# Designing a minibinder against dihydrofolate reductase

How can one small protein cover nonpolar side chains while satisfying the charged groups around them? This site on dihydrofolate reductase poses that problem, with leucine, isoleucine and phenylalanine lying among lysines and arginines. Every structure and binding outcome here is a computational prediction, untested by experiment.

Target sequence: MTTATHPAISMIVARSRNHVIGRDNQMPWKISADLQFFKKVTMGHPVIMGRKTWESIGRPLPGRRNIVVSRNADLQLTGAEVVNSLDAALASLSEFPRVFVIGGEQLFTQAFPKADRLYITEIDIDVEGGDTFFAVPNESEWKEVERTPASEDGVTFSFLTLERK

Starting binder: MERVLSVDLSDNPQAPDIDHADVYLDPEKRRLEVVVTYKSGEEEVFASALSSLEPDYVYNAAIYTLKFVMIMYFGVDLKL

In silico complex, binder last:
Amino acid sequence: MTTATHPAISMIVARSRNHVIGRDNQMPWKISADLQFFKKVTMGHPVIMGRKTWESIGRPLPGRRNIVVSRNADLQLTGAEVVNSLDAALASLSEFPRVFVIGGEQLFTQAFPKADRLYITEIDIDVEGGDTFFAVPNESEWKEVERTPASEDGVTFSFLTLERK
Amino acid sequence: MERVLSVDLSDNPQAPDIDHADVYLDPEKRRLEVVVTYKSGEEEVFASALSSLEPDYVYNAAIYTLKFVMIMYFGVDLKL
């Protein structure tokens, strides 16, 4: 019996007050609490990423099935599965109740219409010269269900959870 | 390669087997290498691609990459 189902899709992203998620393909902030939150929330779930995000990480994230979306599906990455589309990634993960799209900007754009949950770390800084962005979703379609304020080394931020209405 | 950052971990109770960690810039390959040196003398290398070689960018990326490696692969939260 074949079913045409896919897991629920979460997106997880950290962004500045002016909505920057990257500058020169790197994170412009150094918040340990965000890295700890990322690890905690994604552990045990498949993670889906673009090739540039994979190259930034450099190694498979432990305890999680690592899926890399690339137009070059013949690409071989030790410890990761390479697929040629987001839909192909989701088809391969049908036994999992939830997956996480972890970046970059182009993959977030593709995943957004399909996602039902967003984990956003909103960092209270303005970043000049940003080249990748994640804007706040339409409030008519998304509900903020949790907000946890925090601080680290003089930087304030909040962990937001949004669910699609 | 140029060493950008070095952290002494020999007295860190969350990393009892680790002596120190260094971050190196390889400008020819445009990447950072985090080298974790164990008390045994063994080394483990974690590479990360760079998009810029500007000094301030490299320093900030080195801190982020070191924190990422230590948290994700060793469960160690560095206060840098």

The 80-residue binder meets the target mainly through its fourth strand and its helix. Each round makes one or more replacements in the baseline, meaning the best design so far.

## Round 1: Lys67→Leu/Met72→Val

In the binder's helix, Lys67 hydrogen-bonds to target Ser32 and the Lys30 backbone and forms a salt bridge with Glu152. Binder Met72 rests against target Leu35, Phe38 and Lys39.

Carrying both replacements, the binder is predicted to bind worse than the baseline. Leu67 only grazes the target, while Val72 loses target Lys39 but gains a backbone hydrogen bond to Arg64. Poorer contact at either position could be responsible. The starting design remains the baseline.

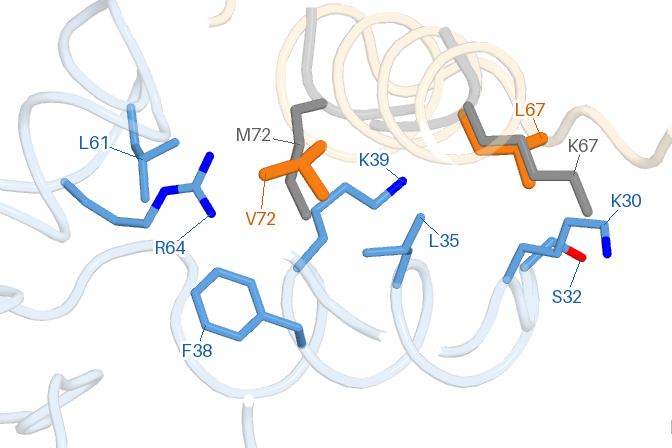
Lys67→Leu/Met72→Val near target Lys30, Ser32, Leu35 and Phe38, with old side chains gray, new ones orange and target residues blue. Each close-up shows one of several predicted models, with close polar atoms joined by dashes; the description keeps to bonds found in a majority of the models.

## Round 2: Ser51→Asp

Ser51, in a binder loop, touches target Asp24 and Asn25 and hydrogen-bonds to the Asp24 backbone.

Under Ser51→Asp, predicted binding is essentially unaffected. The aspartate trades those contacts for a salt bridge with target Lys52, apparently an even exchange. The serine stays.

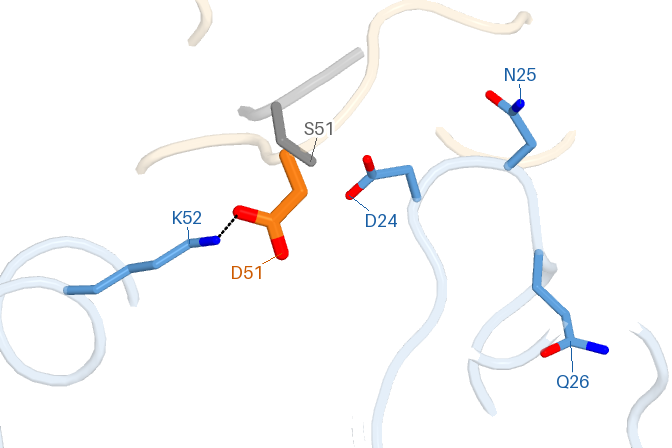
Ser51→Asp with target Asp24, Asn25, Gln26 and Lys52.

## Round 3: Ala47→Arg/Leu80→Asn

Ala47, on the binder's strand, brushes target Ile57 and Gly58. The binder's terminal Leu80 has only glancing contact with target Asp153.

This variant gains predicted affinity. Both new side chains remain peripheral, although binder Asp77 adds a hydrogen bond to target Gln36. The contacts offer no clear explanation, and neither replacement can be credited alone. Both enter the baseline.

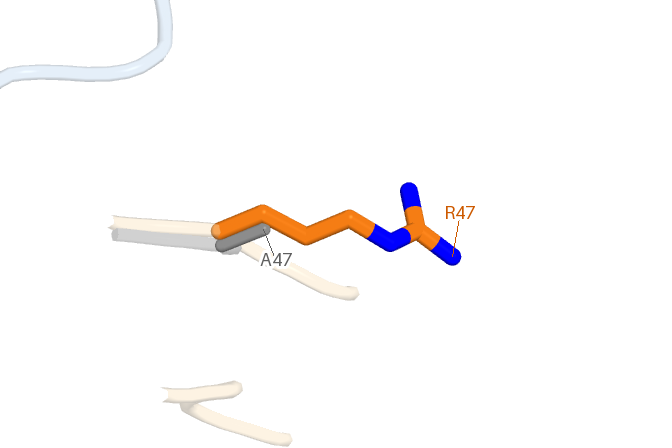
Ala47→Arg, with no target residue close enough to draw.

## Round 4: Glu44→Thr/Phe68→Met

The binder's strand residue Glu44 forms a salt bridge with target Arg59. Its helix residue Phe68 sits against target Leu35, Ile57 and Leu61.

What the pair does to predicted binding is weaken it greatly, leaving no reliable bound structure. Threonine removes a complementary charge, and methionine exchanges a broad ring for a flexible chain. Either could matter, and both are discarded.

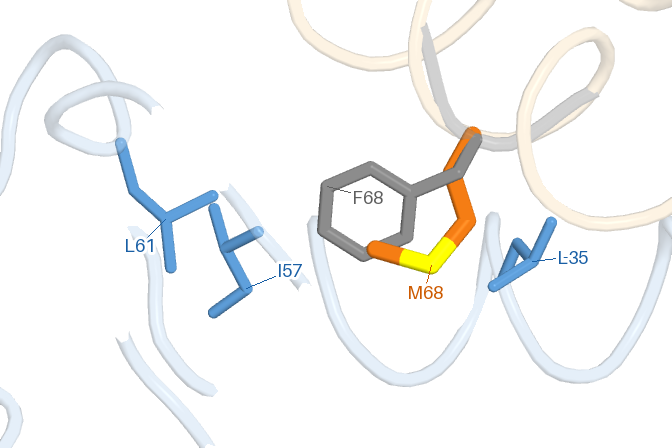
Phe68→Met overlaid on the earlier design's pose, with target Leu35, Ile57 and Leu61.

## Round 5: Glu44→His/Lys67→Arg

Binder Glu44 pairs with target Arg59, and in this baseline binder Lys67 hydrogen-bonds to target Ser32.

Modelled engagement of the target wanes sharply, and the binder cannot be placed with confidence. Removal of Glu44 is common to this round and the previous one, which suggests that its charge matters, though the bulkier Arg67 may contribute. The baseline stands.

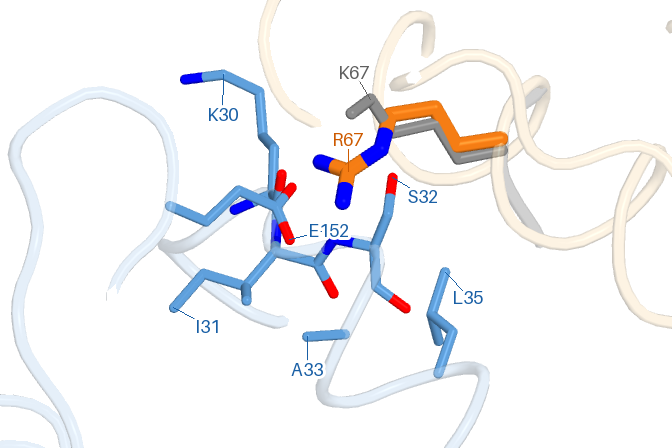
Lys67→Arg overlaid on the earlier design's pose, near target Lys30, Ser32 and Glu152.

## Round 6: Met72→Glu

Binder Met72 now lies against target Leu35, Phe38, Lys39 and Leu61.

With Met72→Glu in place, predicted binding rises. Glutamate gives up target Leu35 and Phe38, retains Lys39 and Leu61, and forms a salt bridge with Arg64. The likely lesson is that a position bordering both nonpolar and basic residues can profit from a short carbon chain ending in a negative charge. Glu72 joins the baseline.

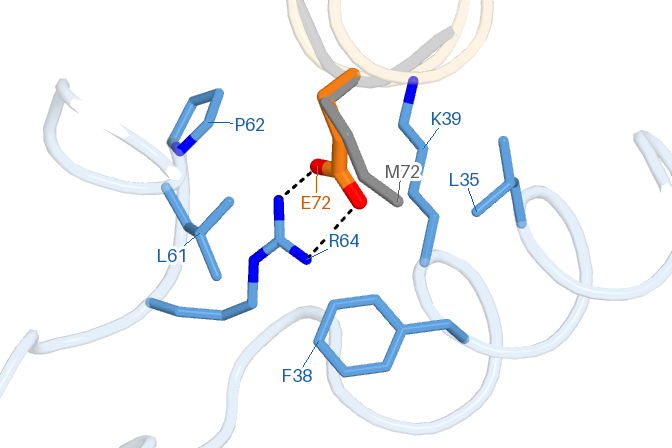
Met72→Glu among target Leu35, Phe38, Lys39, Leu61 and Arg64.

## Round 7: Ile63→Lys

Ile63, in the binder's helix, leans on target Lys30.

Carrying Ile63→Lys, the binder is expected to bind far worse than the baseline. The new lysine still touches target Lys30, while binder Ala61 loses contact with target Gln26. Isoleucine suits the carbon stem of a lysine, whereas a second positive charge probably repels its tip. Ile63 is retained.

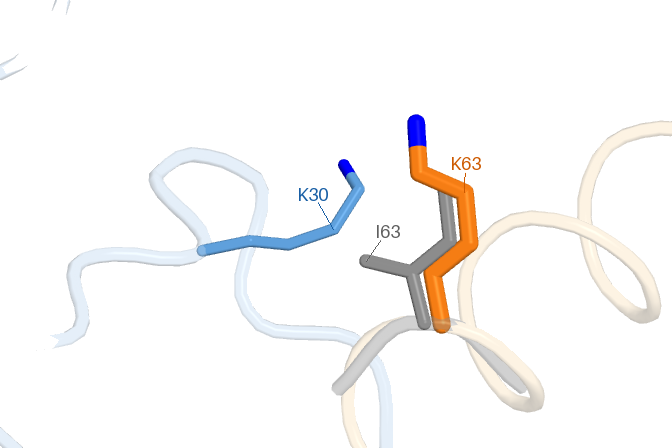
Ile63→Lys beside target Lys30.

## Round 8: Lys67→Ala/Ile71→Met

Binder Lys67 hydrogen-bonds to target Ser32 and the Lys30 backbone. One helical turn along, Ile71 contacts target Ser32, Leu35 and Gln36, with a hydrogen bond from its backbone to Lys39.

Under these replacements, computed binding is about the same. Ala67 touches target Lys30, and Met71 covers target Leu35, Gln36 and Lys39, keeping the backbone bond. Some contacts elsewhere lapse. The lysine's hydrogen bonds appear dispensable, unless the methionine compensates for them. Neither replacement is adopted.

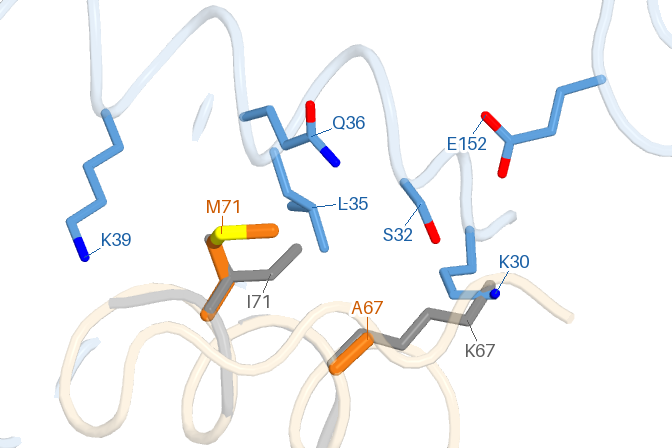
Lys67→Ala/Ile71→Met with target Lys30, Ser32, Leu35, Gln36 and Lys39.

## Round 9: Ser40→Asn

Ser40 occupies a binder loop and makes no persistent contact with the target.

The Ser40→Asn variant keeps roughly the same predicted affinity. Asparagine also stays clear of the target, so this polar exchange presumably has little to act on. The baseline is unchanged.

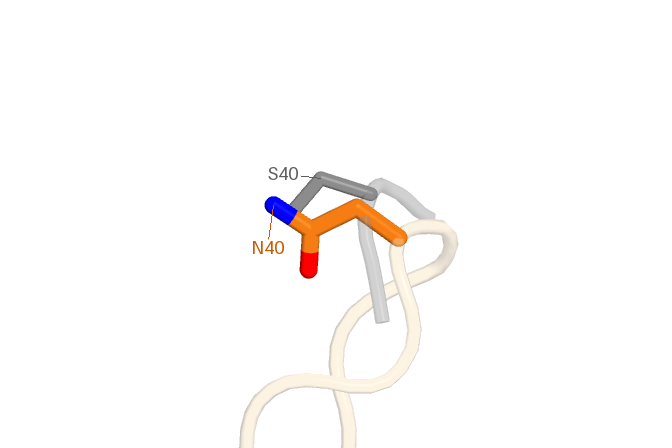
Ser40→Asn, with no target residue within drawing range.

## Round 10: Ser51→Asn/Ile71→Gln

Binder Ser51 hydrogen-bonds to the target's Asp24 backbone and touches Asn25. Binder Ile71 lies across target Ser32, Leu35 and Gln36.

The predicted effect on binding is to weaken it severely, and no dependable complex emerges. Since position 51 tolerates aspartate, suspicion falls on placing a polar amide against target Leu35, but this round cannot separate the replacements. Both are dropped.

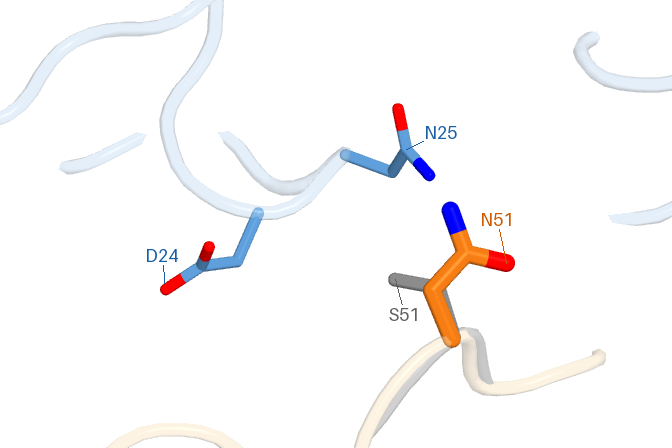
Ser51→Asn overlaid on the earlier design's pose, with target Asp24 and Asn25.

## Round 11: Glu72→Met/Val76→Ile

Binder Glu72 touches target Lys39 and Leu61 and pairs with Arg64. Val76, in a binder loop, has no lasting target contact.

Engagement of the target by this variant is predicted to wane. Met72 recovers target Leu35 and Phe38 but forfeits the salt bridge, while Ile76 stays off the interface. This mirrors round 6 and supports the inference that the charge pair is worth more here than extra nonpolar contact. The baseline keeps Glu72 and Val76.

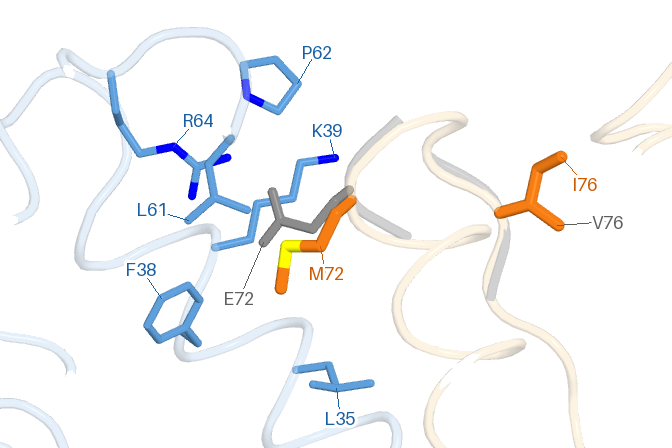
Glu72→Met/Val76→Ile, shown with target Leu35, Phe38, Lys39, Leu61 and Arg64.

## Round 12: Phe46→Glu

Phe46, on the binder's strand, lies against target Arg59.

With Phe46→Glu in place, predicted binding falls steeply. Glu46 does form a salt bridge with target Arg59, but binder Glu44 loses its own. The hydrogen bonds from binder Val45 to target Arg59 and from binder Ser48 to target Ser56 also disappear. The aromatic ring may hold the arginine where the rest of the strand can reach it, so a new salt bridge can cost more than it brings. Phe46 stays.

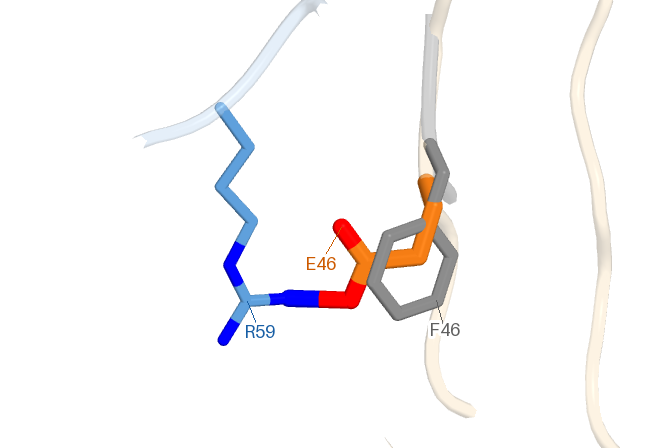
Phe46→Glu beside target Arg59.

## Round 13: Tyr59→Lys/Lys67→Met

In the binder's helix, Tyr59 makes no steady contact with the target, and Lys67 hydrogen-bonds to target Ser32 and the Lys30 backbone.

Carrying this pair, the binder is predicted to bind better than the baseline. Lys59 remains off the interface, while Met67 settles against target Lys30, Ser32 and Leu35. Binder Lys79 now contacts target Ser32 and Glu152 and hydrogen-bonds to the Lys30 backbone.

Flexible methionine may fit where branched leucine only grazed, with Lys79 taking over the polar role. Neither replacement is tested alone, so the gain belongs to the pair, and both are carried forward.

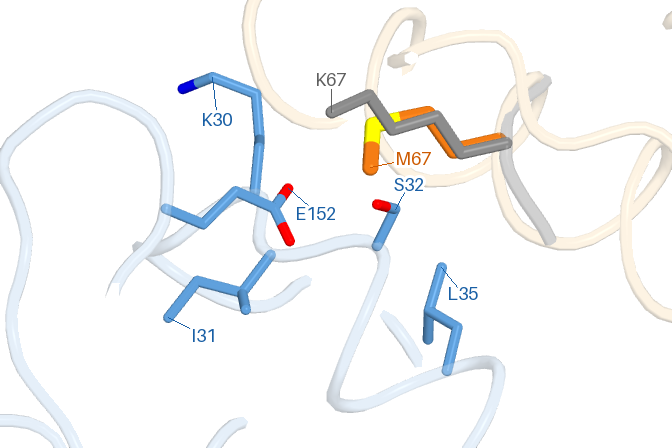
Lys67→Met with target Lys30, Ile31, Ser32, Leu35 and Glu152.

## Round 14: Phe46→Pro

The ring of binder Phe46 again starts out against target Arg59.

Under Phe46→Pro, computed binding is far worse, with no trustworthy placement of the binder. Proline, like glutamate, removes the aromatic face, and its lack of a backbone NH may also disrupt the strand. The replacement is set aside.

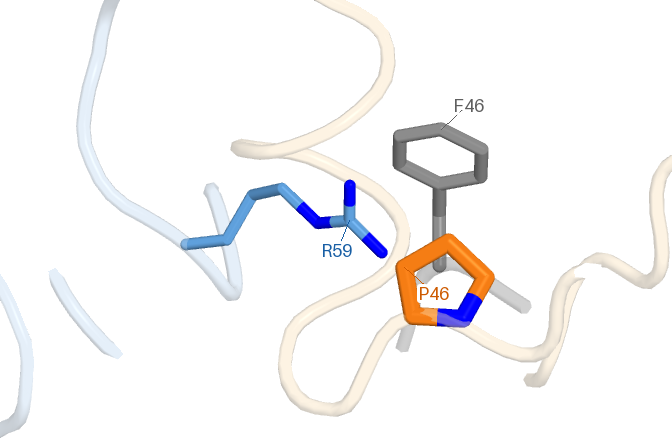
Phe46→Pro overlaid on the earlier design's pose, with target Arg59.

## Round 15: Glu72→Lys/Tyr73→Phe

Binder Glu72 pairs with target Arg64 and touches Lys39 and Leu61. Its neighbour Tyr73 contacts target Arg59 and Pro62 and hydrogen-bonds to the backbone of Arg59 and Pro60.

This variant loses much of its predicted affinity, and its bound arrangement is uncertain. Lysine would bring a positive charge toward target Lys39 and Arg64, while phenylalanine lacks the hydrogen-bonding hydroxyl. Either might account for the loss, and neither is kept.

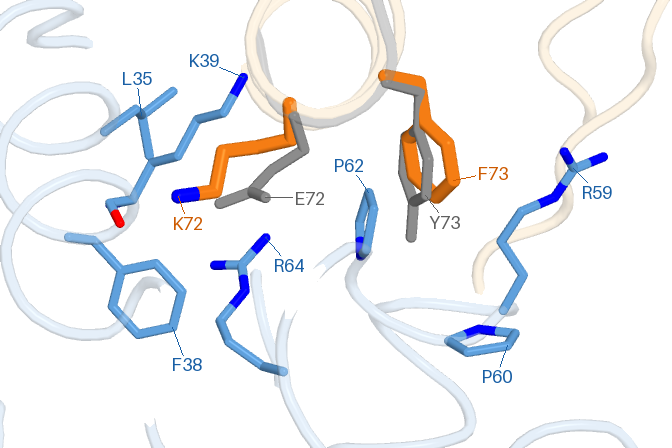
Glu72→Lys/Tyr73→Phe overlaid on the earlier design's pose, near target Lys39, Arg59, Pro60, Pro62 and Arg64.

## Round 16: Phe68→Tyr/Ile71→Ala

Binder Phe68 covers target Leu35, Ile57 and Leu61, while binder Ile71 meets target Ser32, Leu35 and Gln36.

What these replacements do to modelled binding is weaken it drastically, and no convincing complex is found. Tyrosine may push a hydroxyl into nonpolar surroundings, and alanine may leave a gap over target Leu35. Their separate effects are unknown, and the baseline holds.

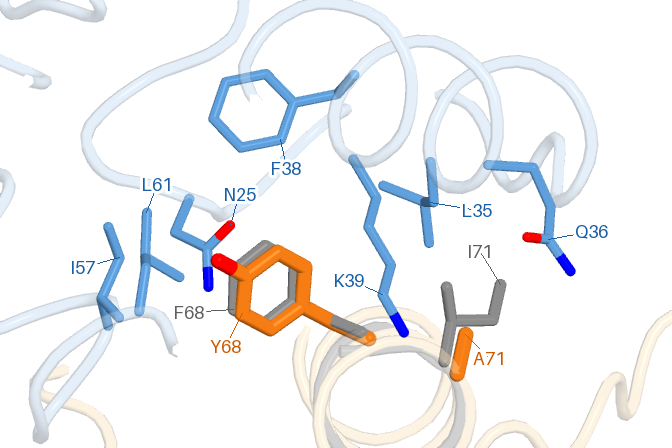
Phe68→Tyr/Ile71→Ala overlaid on the earlier design's pose, among target Leu35, Gln36, Ile57 and Leu61.

## Round 17: Ile71→Gln

Binder Ile71 contacts target Ser32, Leu35 and Gln36, and its backbone hydrogen-bonds to Lys39.

Predicted engagement of the target drops sharply. Gln71 keeps most of those contacts but loses target Ser32, and binder Ala49 and Ala61 let go of target Gln26. Given the tolerance of methionine in round 8, this position probably needs a sizeable nonpolar side chain. Glutamine alone could also explain round 10. Ile71 is retained.

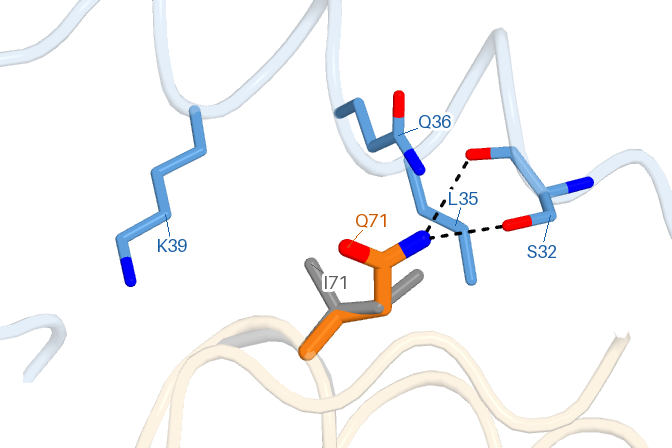
Ile71→Gln with target Ser32, Leu35, Gln36 and Lys39.

## The final design

The best design overall comes from round 13 and carries Ala47→Arg/Tyr59→Lys/Lys67→Met/Met72→Glu/Leu80→Asn. It is predicted to bind far better than the starting binder, through a confidently modelled interface.

Final binder: MERVLSVDLSDNPQAPDIDHADVYLDPEKRRLEVVVTYKSGEEEVFRSALSSLEPDYVKNAAIYTLMFVMIEYFGVDLKN

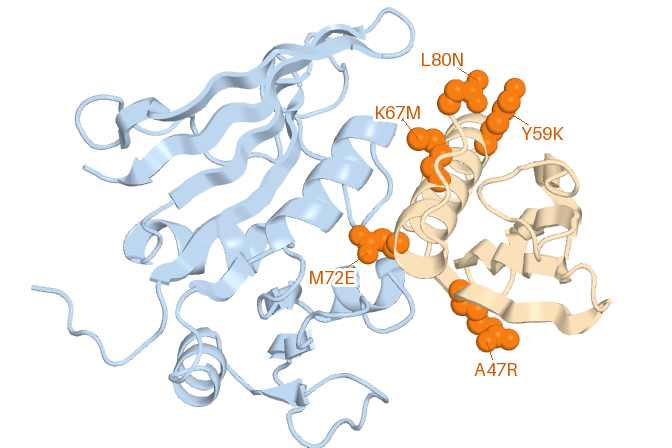
The whole final complex, with the target pale blue, the binder pale orange and side chains that differ from the start as orange spheres.

## What this target wants from a binder

The predictions favor a nonpolar helix face over target Leu35, Ile57 and Leu61, supplied by binder Tyr64, Met67, Phe68 and Ile71. Position 71 has the most direct support, while Met67 and Phe68 are judged only through paired replacements.

Around that patch, they favor a tailored partner for each basic target residue. Arg64 suits an acid at binder position 72, and Lys30 suits an uncharged, nonpolar side chain at binder position 63. Target Arg59 is best served by binder Phe46 together with Glu44 and Tyr73, though the latter two are never varied alone. At the rim, binder Asp77 hydrogen-bonds to target Ser32 and Gln36, and binder Lys79 pairs with target Glu152 and Asp153. Binder positions 40 and 51 each tolerate a polar alternative.

The predictions argue against a positive charge at binder position 63 and probably 72, a polar side chain at 71, and loss of the ring at 46, even in exchange for a salt bridge.